# Shaping a minibinder for a MerR family regulator

The target is a MerR family transcriptional regulator from Kordiimonas, or possibly one domain of it.

Target sequence: MTTAIRIGEVADRVGLPQKTIRYYEDIGLVTPLRSDNGFRYFREKDIQTLMLIKSARDFGFSIAQCKDLLGMLDGAERSNVLFKEFTIAHLKQLEDKIRRLTTAYERLHEVANSCSDDEETSCTILELMVKVPTEGNLNNIQSVNDLNLI

Starting binder, 82 residues: DEEDEEDEEELSEEGKIAIEVLEEMKSNGYSAQEIFSFMMAFLKEYGIEIDEEEYDILTDIAINDMNPEDLIRVFRVIMRRQ

A model of the two together, with the target as the first chain:
């Protein structure tokens, strides 16, 4: 026991479940050391890697994006500029997702309001929900501006 | 040491069969989403619960990475803990 801490202490320090740390190891995001007894040991570098992954996941980065981020930090070059560009690209993805969710929220809100109390026998919420994913006219969205008007 | 010994051996018969099917699906060119759908159906049929974090990781890999190999690796770990 000369240098590193075990998975239980790492989990507490980083704020991740132990099984999540094991999943990250299995998919190659972190590579802890093994003692003579076979126990996982996490050096400070490994702990910092896990903290970075946790923060990136909290910001909505995918596992693939976490792998890309870690690869940039392993490079010989300074990655501050590359990290900024990487983050800006992610912000654009988040903006697009927010627009799609806002559109979905507004459409569902309209559906809920169109099922008025006075026309109980004609509520069409189910029909509207089924049709939303099948309106093929969205495939004709050549103008990105039509999606951005919301 | 003890953590690694548990990892080395403990797929159930159901788990072994599921992994074989998933590997065959991957070899036959099924998408990550199709493999994920099979995983979810299997977990539901056998009453195997996963938590929100496990679900998030699986869906992320299936949808954003489209990486069947990592998807199967995570699933194998889930099955070993059963």
């Amino acid at each position: 026991m000369t240098t590193a801490i075990r998975i239980g202490e790492v989990a507490d320090r980083v704020g991740l479940p132990q099984k999540t740390i094991r999943y990250y190891e299995d998919i190659g995001l972190v590579t802890p050391l093994r003692s003579d007894n076979g126990f996982r040991y996490f050096r400070e570098k490994d702990i910092q890697t896990l903290m970075l992954i946790k923060s990136a996941r909290d910001f909505g980065f995918s596992i693939a994006q976490c792998k890309d981020l870690l690869g940039m930090l392993d490079g010989a070059e300074r990655s501050n500029v590359l990290f900024k560009e990487f983050t800006i690209a992610h912000l654009k993805q988040l903006e697009d997702k927010i627009r799609r969710l806002t559109t979905a929220y507004e459409r569902l809100h309209e559906v809920a309001n169109s099922c008025s109390d006075d026309e109980e026998t004609s509520c069409t919420i189910l029909e509207l929900m089924v049709k939303v994913p099948t309106e093929g006219n969205l495939n004709n969205i050549q103008s990105v501006n039509d999606l951005n008007l919301i | 040491d003890e953590e690694d010994e548990e990892d080395e051996e403990e797929l159930s018969e159901e788990g072994k069969i599921a992994i074989e099917v998933l590997e065959e699906m991957k070899s036959n060119g099924y998408s990550a989403q199709e493999i994920f759908s099979f995983m979810m159906a299997f977990l539901k049929e056998y009453g195997i619960e996963i938590d929100e974090e496990e679900y998030d990781i699986l869906t992320d890999i299936a949808i954003n990475d489209m990486n069947p190999e990592d998807l199967i690796r995570v699933f194998r770990v889930i099955m070993r803990r059963q």

The target's site includes a helical patch of Tyr23, Ile27 and Ile63, together with the positively charged Lys19, Arg22, Arg57 and Lys67. Its strands contribute Arg34, Phe39 and Arg40.

All structures and binding outcomes here are computed, not measured. Each trial applies swaps to the baseline, the best binder so far.

## Trial 1: glutamate 2 to tyrosine, glutamate 54 to isoleucine, asparagine 64 to phenylalanine, arginine 81 to lysine

Binder Glu54 forms a salt bridge with target Lys19 and a hydrogen bond with target Tyr23. Binder Asn64 rests on target Ser62, while the other two make glancing contact. What is the expected affinity change?

Result: A decrease, so the baseline stays. No reliable binding pose emerges. Isoleucine cannot make either polar bond of Glu54, a plausible cause, though the other swaps may contribute.

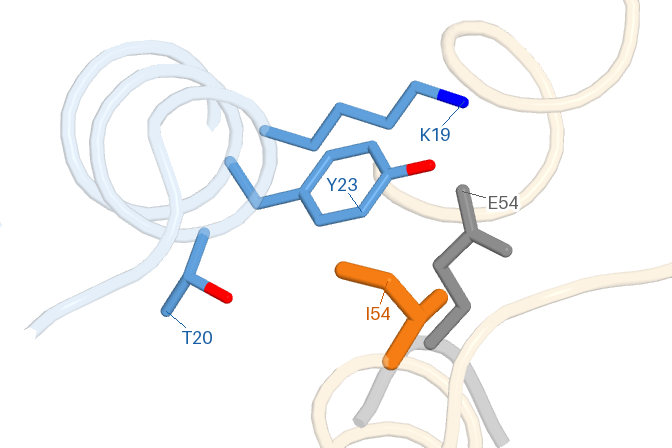
Glutamate 54 to isoleucine near target Lys19, Thr20 and Tyr23, with the old side chain gray, the new one orange and target residues blue. Here and below, any dashes link polar atoms that lie close in one sampled model; the text goes by what most predictions agree on, which may be fewer bonds.

## Trial 2: isoleucine 63 to glutamate, valine 77 to leucine, arginine 81 to aspartate

In binder helix 4, Val77 lies against target Tyr23 and Asp26, and Arg81 grazes target Arg22 and Tyr23. The binder's Ile63 has no lasting contact. What is the expected binding outcome?

Result: Probably improved binding, and all three swaps carry forward. Leu77 keeps the same partners, while Glu63 and Asp81 make no steady contact. Removing a positive charge beside target Arg22 may ease repulsion.

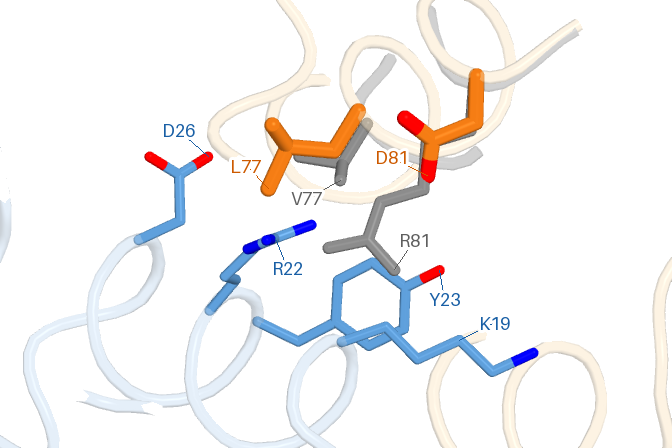
Valine 77 to leucine and arginine 81 to aspartate, with target Arg22, Tyr23 and Asp26.

## Trial 3: glutamate 54 to aspartate, aspartate 56 to glutamate

In binder helix 3, Glu54 bonds to target Lys19 and Tyr23, and Asp56 pairs with target Arg57. Is predicted binding stronger or weaker?

Result: Stronger, and both swaps are kept. Asp54 retains both bonds, while Glu56 has no steady partner in this model. A shorter acid at 54 may lose less freedom on binding, but the contacts do not explain the gain.

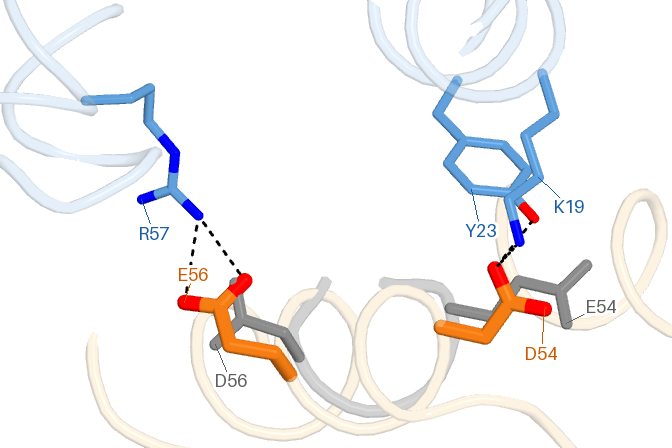
Glutamate 54 to aspartate and aspartate 56 to glutamate, with target Lys19, Tyr23 and Arg57.

## Trial 4: glutamate 5 to aspartate, isoleucine 61 to methionine, arginine 73 to lysine, isoleucine 78 to methionine

Binder Glu5 brushes target Ile7 and Arg40, and Ile61 brushes target Ile63. Binder Arg73 hydrogen-bonds to target Asp26's backbone, and Ile78 rests on target Tyr23. How do these swaps rate for predicted binding?

Result: Beneficial, most likely, and all join the baseline. Met61 packs against target Ile27 and Ile63, Lys73 and Met78 keep their neighbors, and Asp5 grazes target Arg22. Flexible methionine at 61 may fill the hydrophobic patch better, though its effect is not isolated.

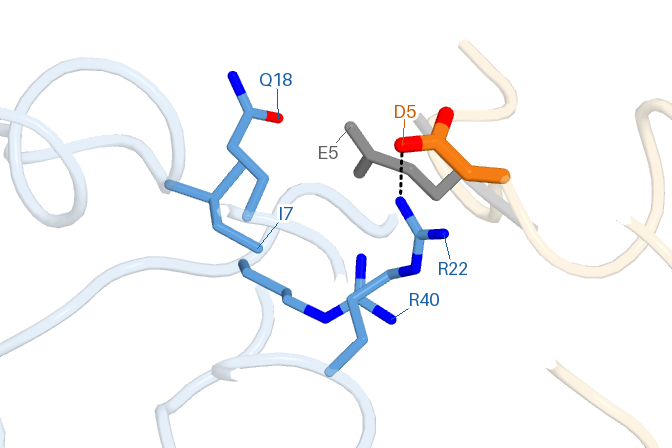
Glutamate 5 to aspartate, with target Ile7, Arg22 and Arg40.

## Trial 5: asparagine 64 to aspartate, methionine 78 to isoleucine

Binder Asn64 touches target Ser62, and Met78 touches target Tyr23. What is the expected affinity change?

Result: A large decrease, so neither is kept. Asp64 hydrogen-bonds to target Ser62 and touches target Ala64, and Ile78 still meets the tyrosine. Binder Glu56, which pairs with target Arg57 in this baseline, loses that bridge. The added charge may unsettle an already acidic helix 3.

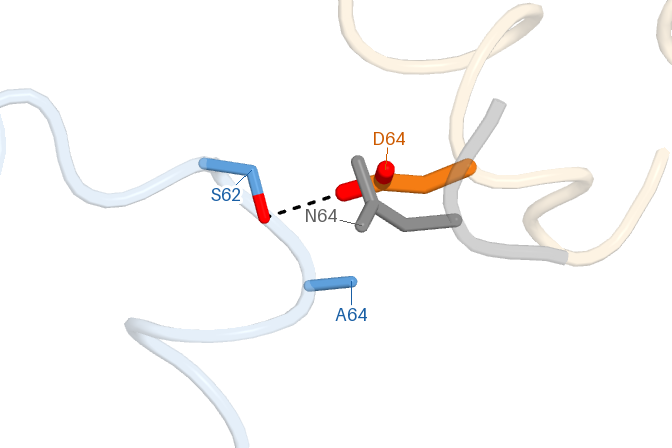
Asparagine 64 to aspartate, with target Ser62 and Ala64.

## Trial 6: glutamate 3 to tyrosine, aspartate 54 to isoleucine, aspartate 70 to asparagine, valine 74 to alanine

Binder Asp54 and Asp70 pair with target Lys19 and Lys67, respectively. Binder Val74 sits against target Tyr23, and Glu3 has no regular partner. What is the expected binding outcome?

Result: Probably much diminished binding, and the baseline stands. The binder cannot be placed with confidence. Removing two salt-bridging acids while shrinking a hydrophobic contact is the likely reason.

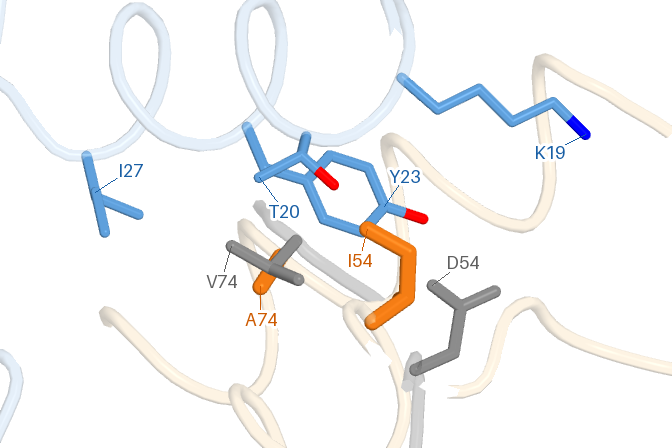
Aspartate 54 to isoleucine and valine 74 to alanine, with target Lys19, Tyr23 and Ile27.

## Trial 7: glutamate 3 to proline, aspartate 5 to glutamate, aspartate 54 to glutamate

In the binder's N-terminal loop, Glu3 is unengaged and Asp5 grazes target Arg22. Binder Asp54 holds target Lys19 and Tyr23. Is predicted binding stronger or weaker?

Result: Weaker, so the swaps are dropped. Glu54 keeps the same bonds, Pro3 brushes target Phe39, and Glu5 has no lasting contact. Along with trials 3 and 4, this suggests, without proving, an advantage for the shorter acids.

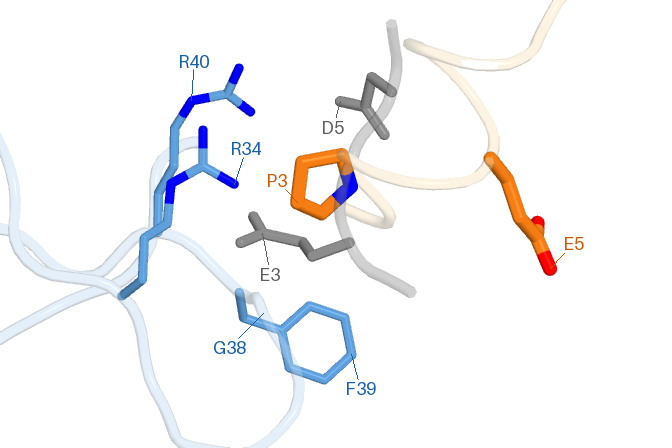
Aspartate 5 to glutamate and glutamate 3 to proline near target Arg34, Phe39 and Arg40, with the old binder laid onto the new pose.

## Trial 8: glutamate 53 to aspartate, asparagine 64 to aspartate, aspartate 81 to glutamate

Binder Glu53 touches target Pro17 and hydrogen-bonds to target Thr20. Binder Asn64 rests on target Ser62, and Asp81 now pairs with target Arg22. How do these swaps rate for predicted binding?

Result: Very harmful, most likely, and none is kept. Asp53 loses the hydrogen bond, while Glu81 keeps its pairing. Asp64 again bonds to target Ser62, and binder Glu56 again loses target Arg57. The repeat casts suspicion on Asp64, although it is not tested alone.

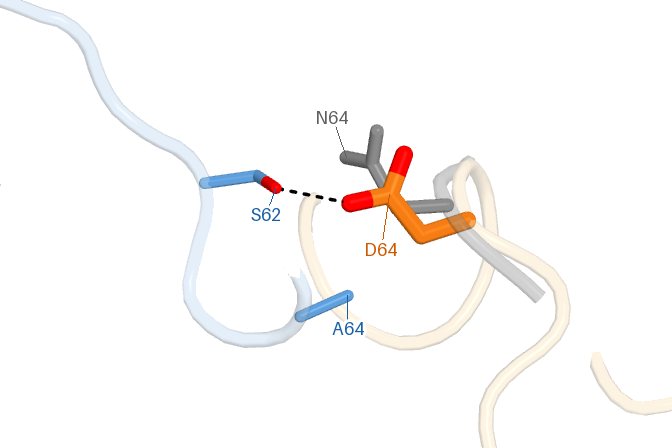
Asparagine 64 to aspartate beside target Ser62 and Ala64.

## Trial 9: glutamate 2 to asparagine, methionine 66 to serine, aspartate 81 to leucine

Binder Glu2 has no steady partner, Met66 lies in a loop against target Ile63 and Ala64, and Asp81 pairs with target Arg22. What is the expected affinity change?

Result: An increase, making this the baseline. Ser66 gives up the packing, Asn2 grazes target Arg34 and Gly38, and Leu81 grazes target Lys19, Arg22 and Tyr23. Meanwhile, binder Asp7 pairs with target Arg22, and Asp4 bonds to target Arg40's backbone. Removing Asp81 may free its arginine partner for the acidic N-terminal loop.

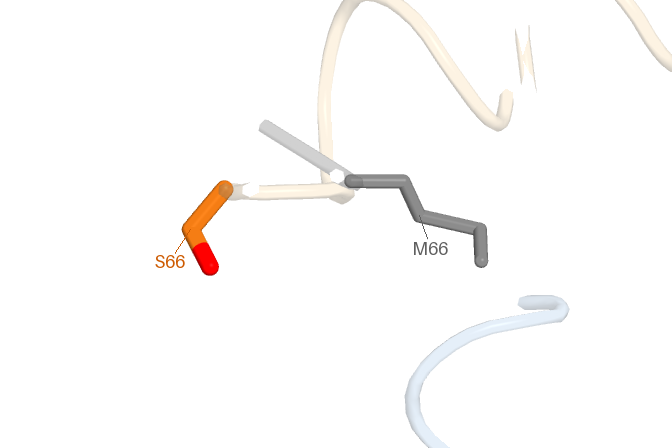
Methionine 66 to serine, with the old binder laid onto the new pose and no target residue near enough to draw.

## Trial 10: glutamate 6 to leucine, isoleucine 17 to alanine

Neither Glu6, in the binder's N-terminal loop, nor Ile17, in its first helix, consistently touches the target. What is the expected binding outcome?

Result: Probably unchanged binding, so the baseline stays. The new side chains also lack steady contacts, which likely explains why little changes.

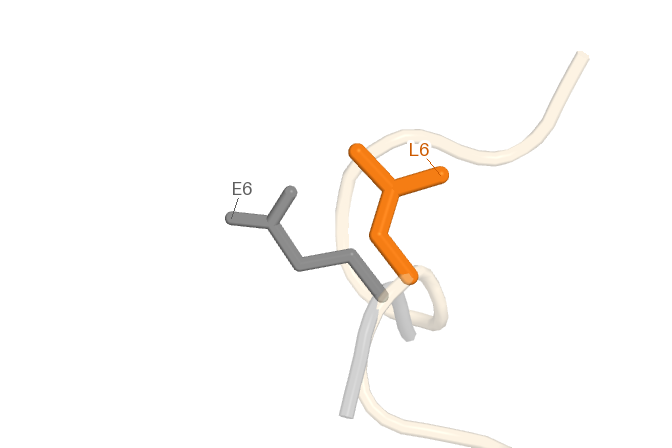
Glutamate 6 to leucine, with no target residue near enough to draw.

## Trial 11: aspartate 60 to tryptophan, lysine 73 to tyrosine, methionine 78 to proline

Binder Asp60 pairs with target Arg57, touches target Ser62 and hydrogen-bonds to target Ile63's backbone. Binder Lys73 grazes target Asp26, and Met78 rests on target Tyr23. Is predicted binding stronger or weaker?

Result: Far weaker, with no dependable pose, and the baseline holds. Bulky tryptophan probably breaks the polar network at 60, and proline may distort helix 4.

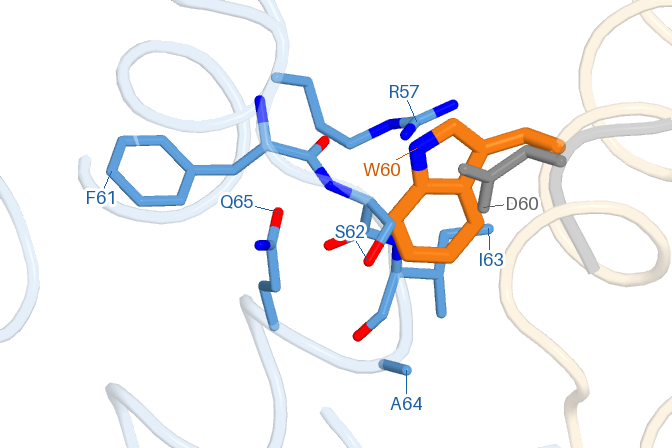
Aspartate 60 to tryptophan, laid onto the baseline pose near target Arg57, Ser62 and Ile63.

## Trial 12: glutamate 8 to isoleucine, aspartate 54 to histidine, aspartate 60 to glycine, aspartate 70 to arginine

These binder acids pair with target Arg22, Lys19, Arg57 and Lys67, respectively. How do the swaps rate for predicted binding?

Result: Very harmful, most likely, and all are discarded. No convincing complex is modelled. The binder probably loses its charge match across the site, and Arg70 may repel target Lys67.

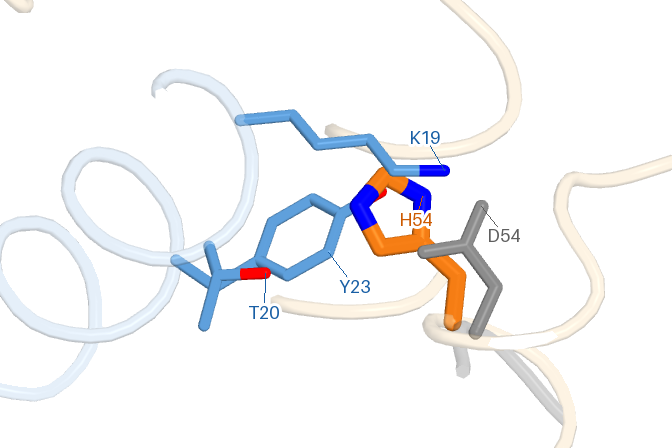
Aspartate 54 to histidine, laid onto the baseline pose near target Lys19, Thr20 and Tyr23.

## Trial 13: aspartate 4 to alanine, asparagine 64 to tyrosine, leucine 77 to asparagine

Binder Asp4 engages target Arg6, Phe39 and Arg40. Binder Asn64 touches target Ser62, and Leu77 lies against target Arg22 and Tyr23. What is the expected affinity change?

Result: A decrease, leaving the baseline in place. Ala4 only grazes target Arg22, which loses its bridge to binder Asp7. Tyr64 still meets the serine, while Asn77 touches target Tyr23 and hydrogen-bonds to target Asp26. A loosened N-terminal loop may outweigh that new bond.

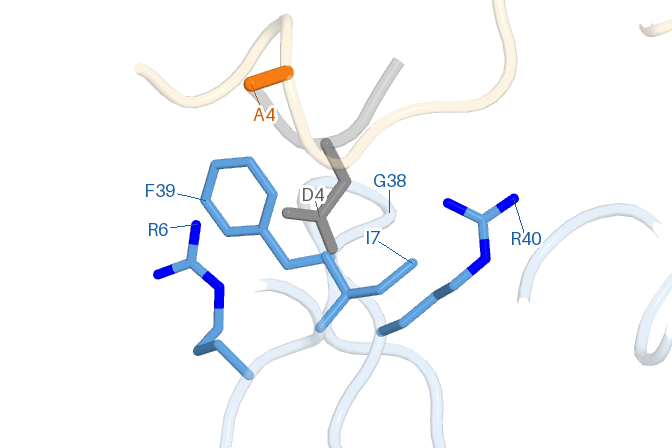
Aspartate 4 to alanine, with target Arg6, Phe39 and Arg40.

## Trial 14: methionine 61 to tyrosine, valine 74 to isoleucine, methionine 78 to valine, leucine 81 to isoleucine

Binder Met61 covers target Ile27 and Ile63. Binder Val74 and Met78 press on target Tyr23, which Leu81 brushes. What is the expected binding outcome?

Result: Probably much diminished binding, so nothing carries forward. The pose becomes uncertain. Shape likely matters as well as hydrophobicity, since a rigid ring and a branched side chain cannot adapt as methionines can.

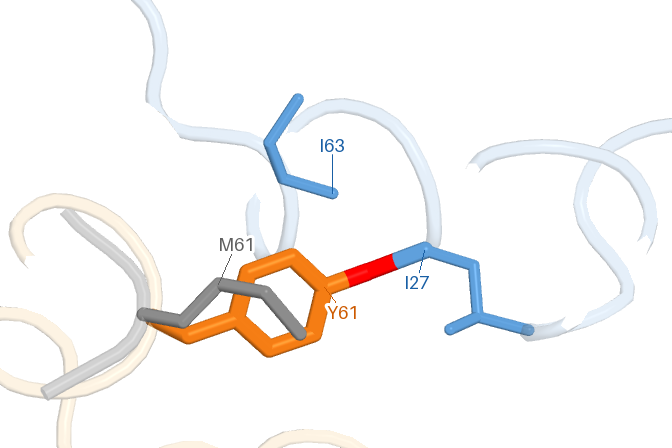
Methionine 61 to tyrosine, with target Ile27 and Ile63.

## Trial 15: aspartate 5 to glutamine, aspartate 7 to tyrosine, aspartate 60 to leucine, methionine 61 to histidine

Binder Asp5 now bridges target Arg22, Arg34 and Arg40, and Asp7 shares the first of these. Binder Asp60 pairs with target Arg57, and Met61 covers target Ile27 and Ile63. Is predicted binding stronger or weaker?

Result: Far weaker, and the baseline stays. No trustworthy pose appears, plausibly because three arginine-facing acids vanish while a polar ring faces the hydrophobic patch.

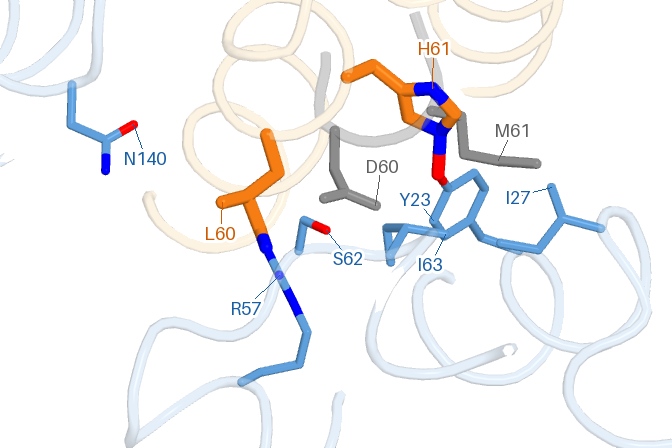
Aspartate 60 to leucine and methionine 61 to histidine, laid onto the baseline pose near target Ile27, Arg57 and Ile63.

## Trial 16: asparagine 2 to alanine, leucine 77 to phenylalanine, leucine 81 to methionine

Binder Leu77 rests on target Arg22 and Tyr23, while binder Asn2 and Leu81 make only light contacts. How do these swaps rate for predicted binding?

Result: Very harmful, most likely, and none is kept. Phe77 retains both partners, Met81 meets target Lys19, and Ala2 has no steady contact. Binder Asp4 loses its bond to target Arg40's backbone, but such modest changes do not account for so large a drop.

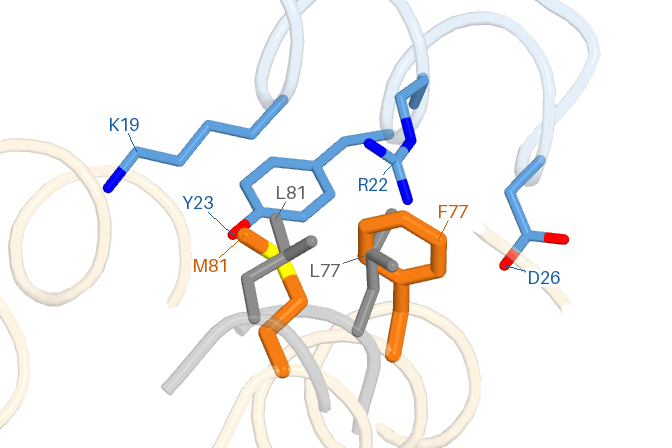
Leucine 77 to phenylalanine and leucine 81 to methionine, with target Lys19, Arg22 and Tyr23.

## Trial 17: glutamate 56 to tyrosine, isoleucine 57 to phenylalanine, threonine 59 to phenylalanine

In binder helix 3, Glu56 pairs with target Arg57, Ile57 touches target Tyr23, and Thr59 has no regular partner. What is the expected affinity change?

Result: None to speak of, so the baseline stands. Phe57 reaches target Tyr23, Tyr24 and Ile63, Tyr56 only grazes target Asn145, and Phe59 remains unengaged. Added packing may offset the lost salt bridge.

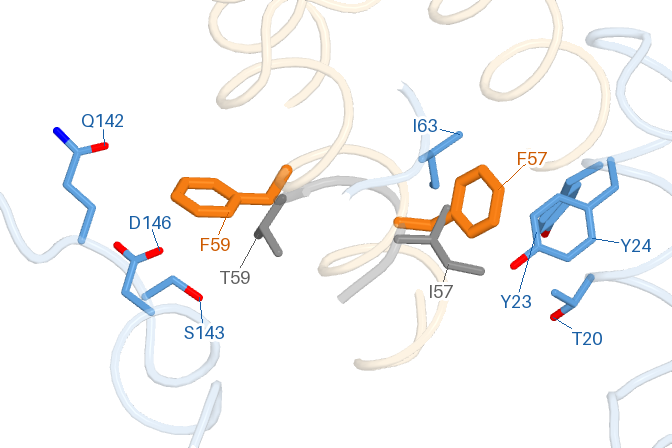
Isoleucine 57 to phenylalanine and threonine 59 to phenylalanine, with target Tyr23, Tyr24 and Ile63.

## Trial 18: glutamate 8 to arginine, isoleucine 57 to glutamine, aspartate 70 to glutamate, leucine 81 to phenylalanine

Binder Glu8 and Asp70 pair with target Arg22 and Lys67, respectively. Binder Ile57 sits against target Tyr23, which Leu81 brushes. What is the expected binding outcome?

Result: Probably much diminished binding, and the swaps are dropped. The model settles on no clear pose. Arg8 may repel its arginine neighbor, and polar Gln57 may weaken the hydrophobic cluster.

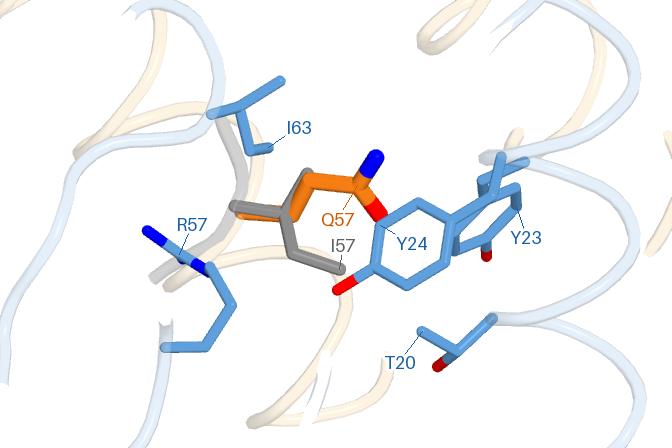
Isoleucine 57 to glutamine, laid onto the baseline pose near target Tyr23, Tyr24 and Ile63.

## Trial 19: asparagine 2 to glutamate, aspartate 5 to glutamate, asparagine 67 to aspartate

Binder Asn2 brushes target Arg34 and Gly38, and Asp5 bridges target Arg22, Arg34 and Arg40. Binder Asn67 has no steady partner. Is predicted binding stronger or weaker?

Result: Neither; it is about equal, and the baseline stays. Glu2 grazes target Arg6, and Glu5 only brushes target Arg22 and Arg34. Extra negative charge, or binder Asp4's new contacts with target Ile7 and Arg22, may compensate for the lost bridges.

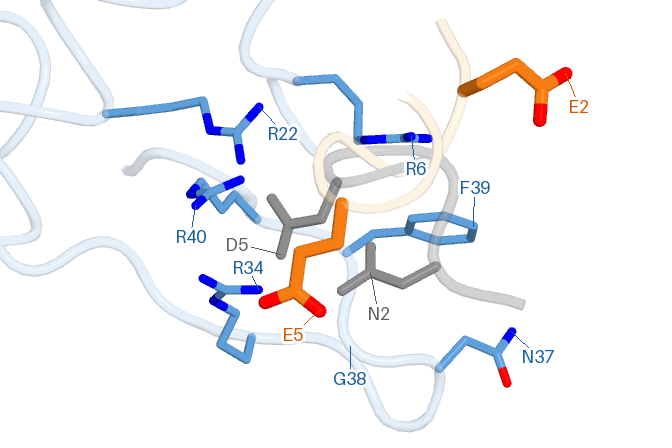
Aspartate 5 to glutamate and asparagine 2 to glutamate, with target Arg6, Arg22, Arg34 and Arg40.

## The final design and what the target wants

The best design is the baseline from trial 9, which also inherits swaps from trials 2, 3 and 4. It is predicted to bind far better than the start, with a confidently modelled interface.

Final sequence: DNEDDEDEEELSEEGKIAIEVLEEMKSNGYSAQEIFSFMMAFLKEYGIEIDEEDYEILTDMAENDSNPEDLIKVFRLMMRLQ

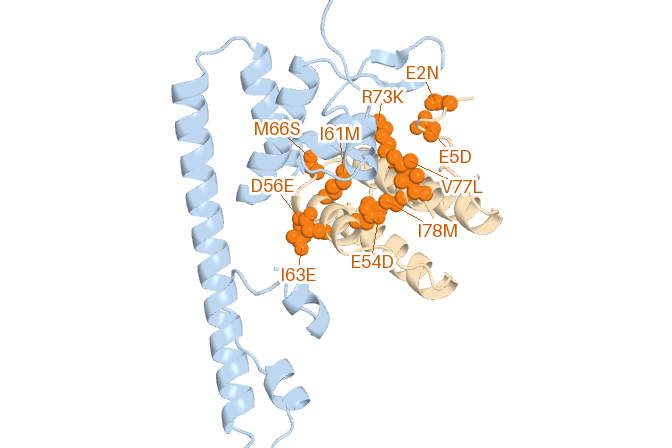
The final complex, with the target pale blue, the binder pale orange and side chains that differ from the start as orange spheres.

The predictions favor a fitted hydrophobic center on binder helices 3 and 4. There, Ile57, Val74, Leu77 and Met78 surround target Tyr23, and flexible Met61 covers target Ile27 and Ile63.

Around that center they favor acids: binder Asp51 and Asp54 for target Lys19, Glu53 for target Thr20, Glu56 and Asp60 for target Arg57, and Asp70 for target Lys67. In the binder's N-terminal loop, Asp4, Asp5, Asp7 and Glu8 together engage target Arg6, Arg22, Arg34 and Arg40.

Because the swaps come in groups, lessons about single positions remain inferences. The predictions disfavor designs that remove the binder's acids at 4, 54, 60 or 70, place positive charge against the target's basic residues, or put aspartate at 64. Aromatic bulk appears tolerated at binder position 57, but at 61 and 77 it accompanies large predicted losses.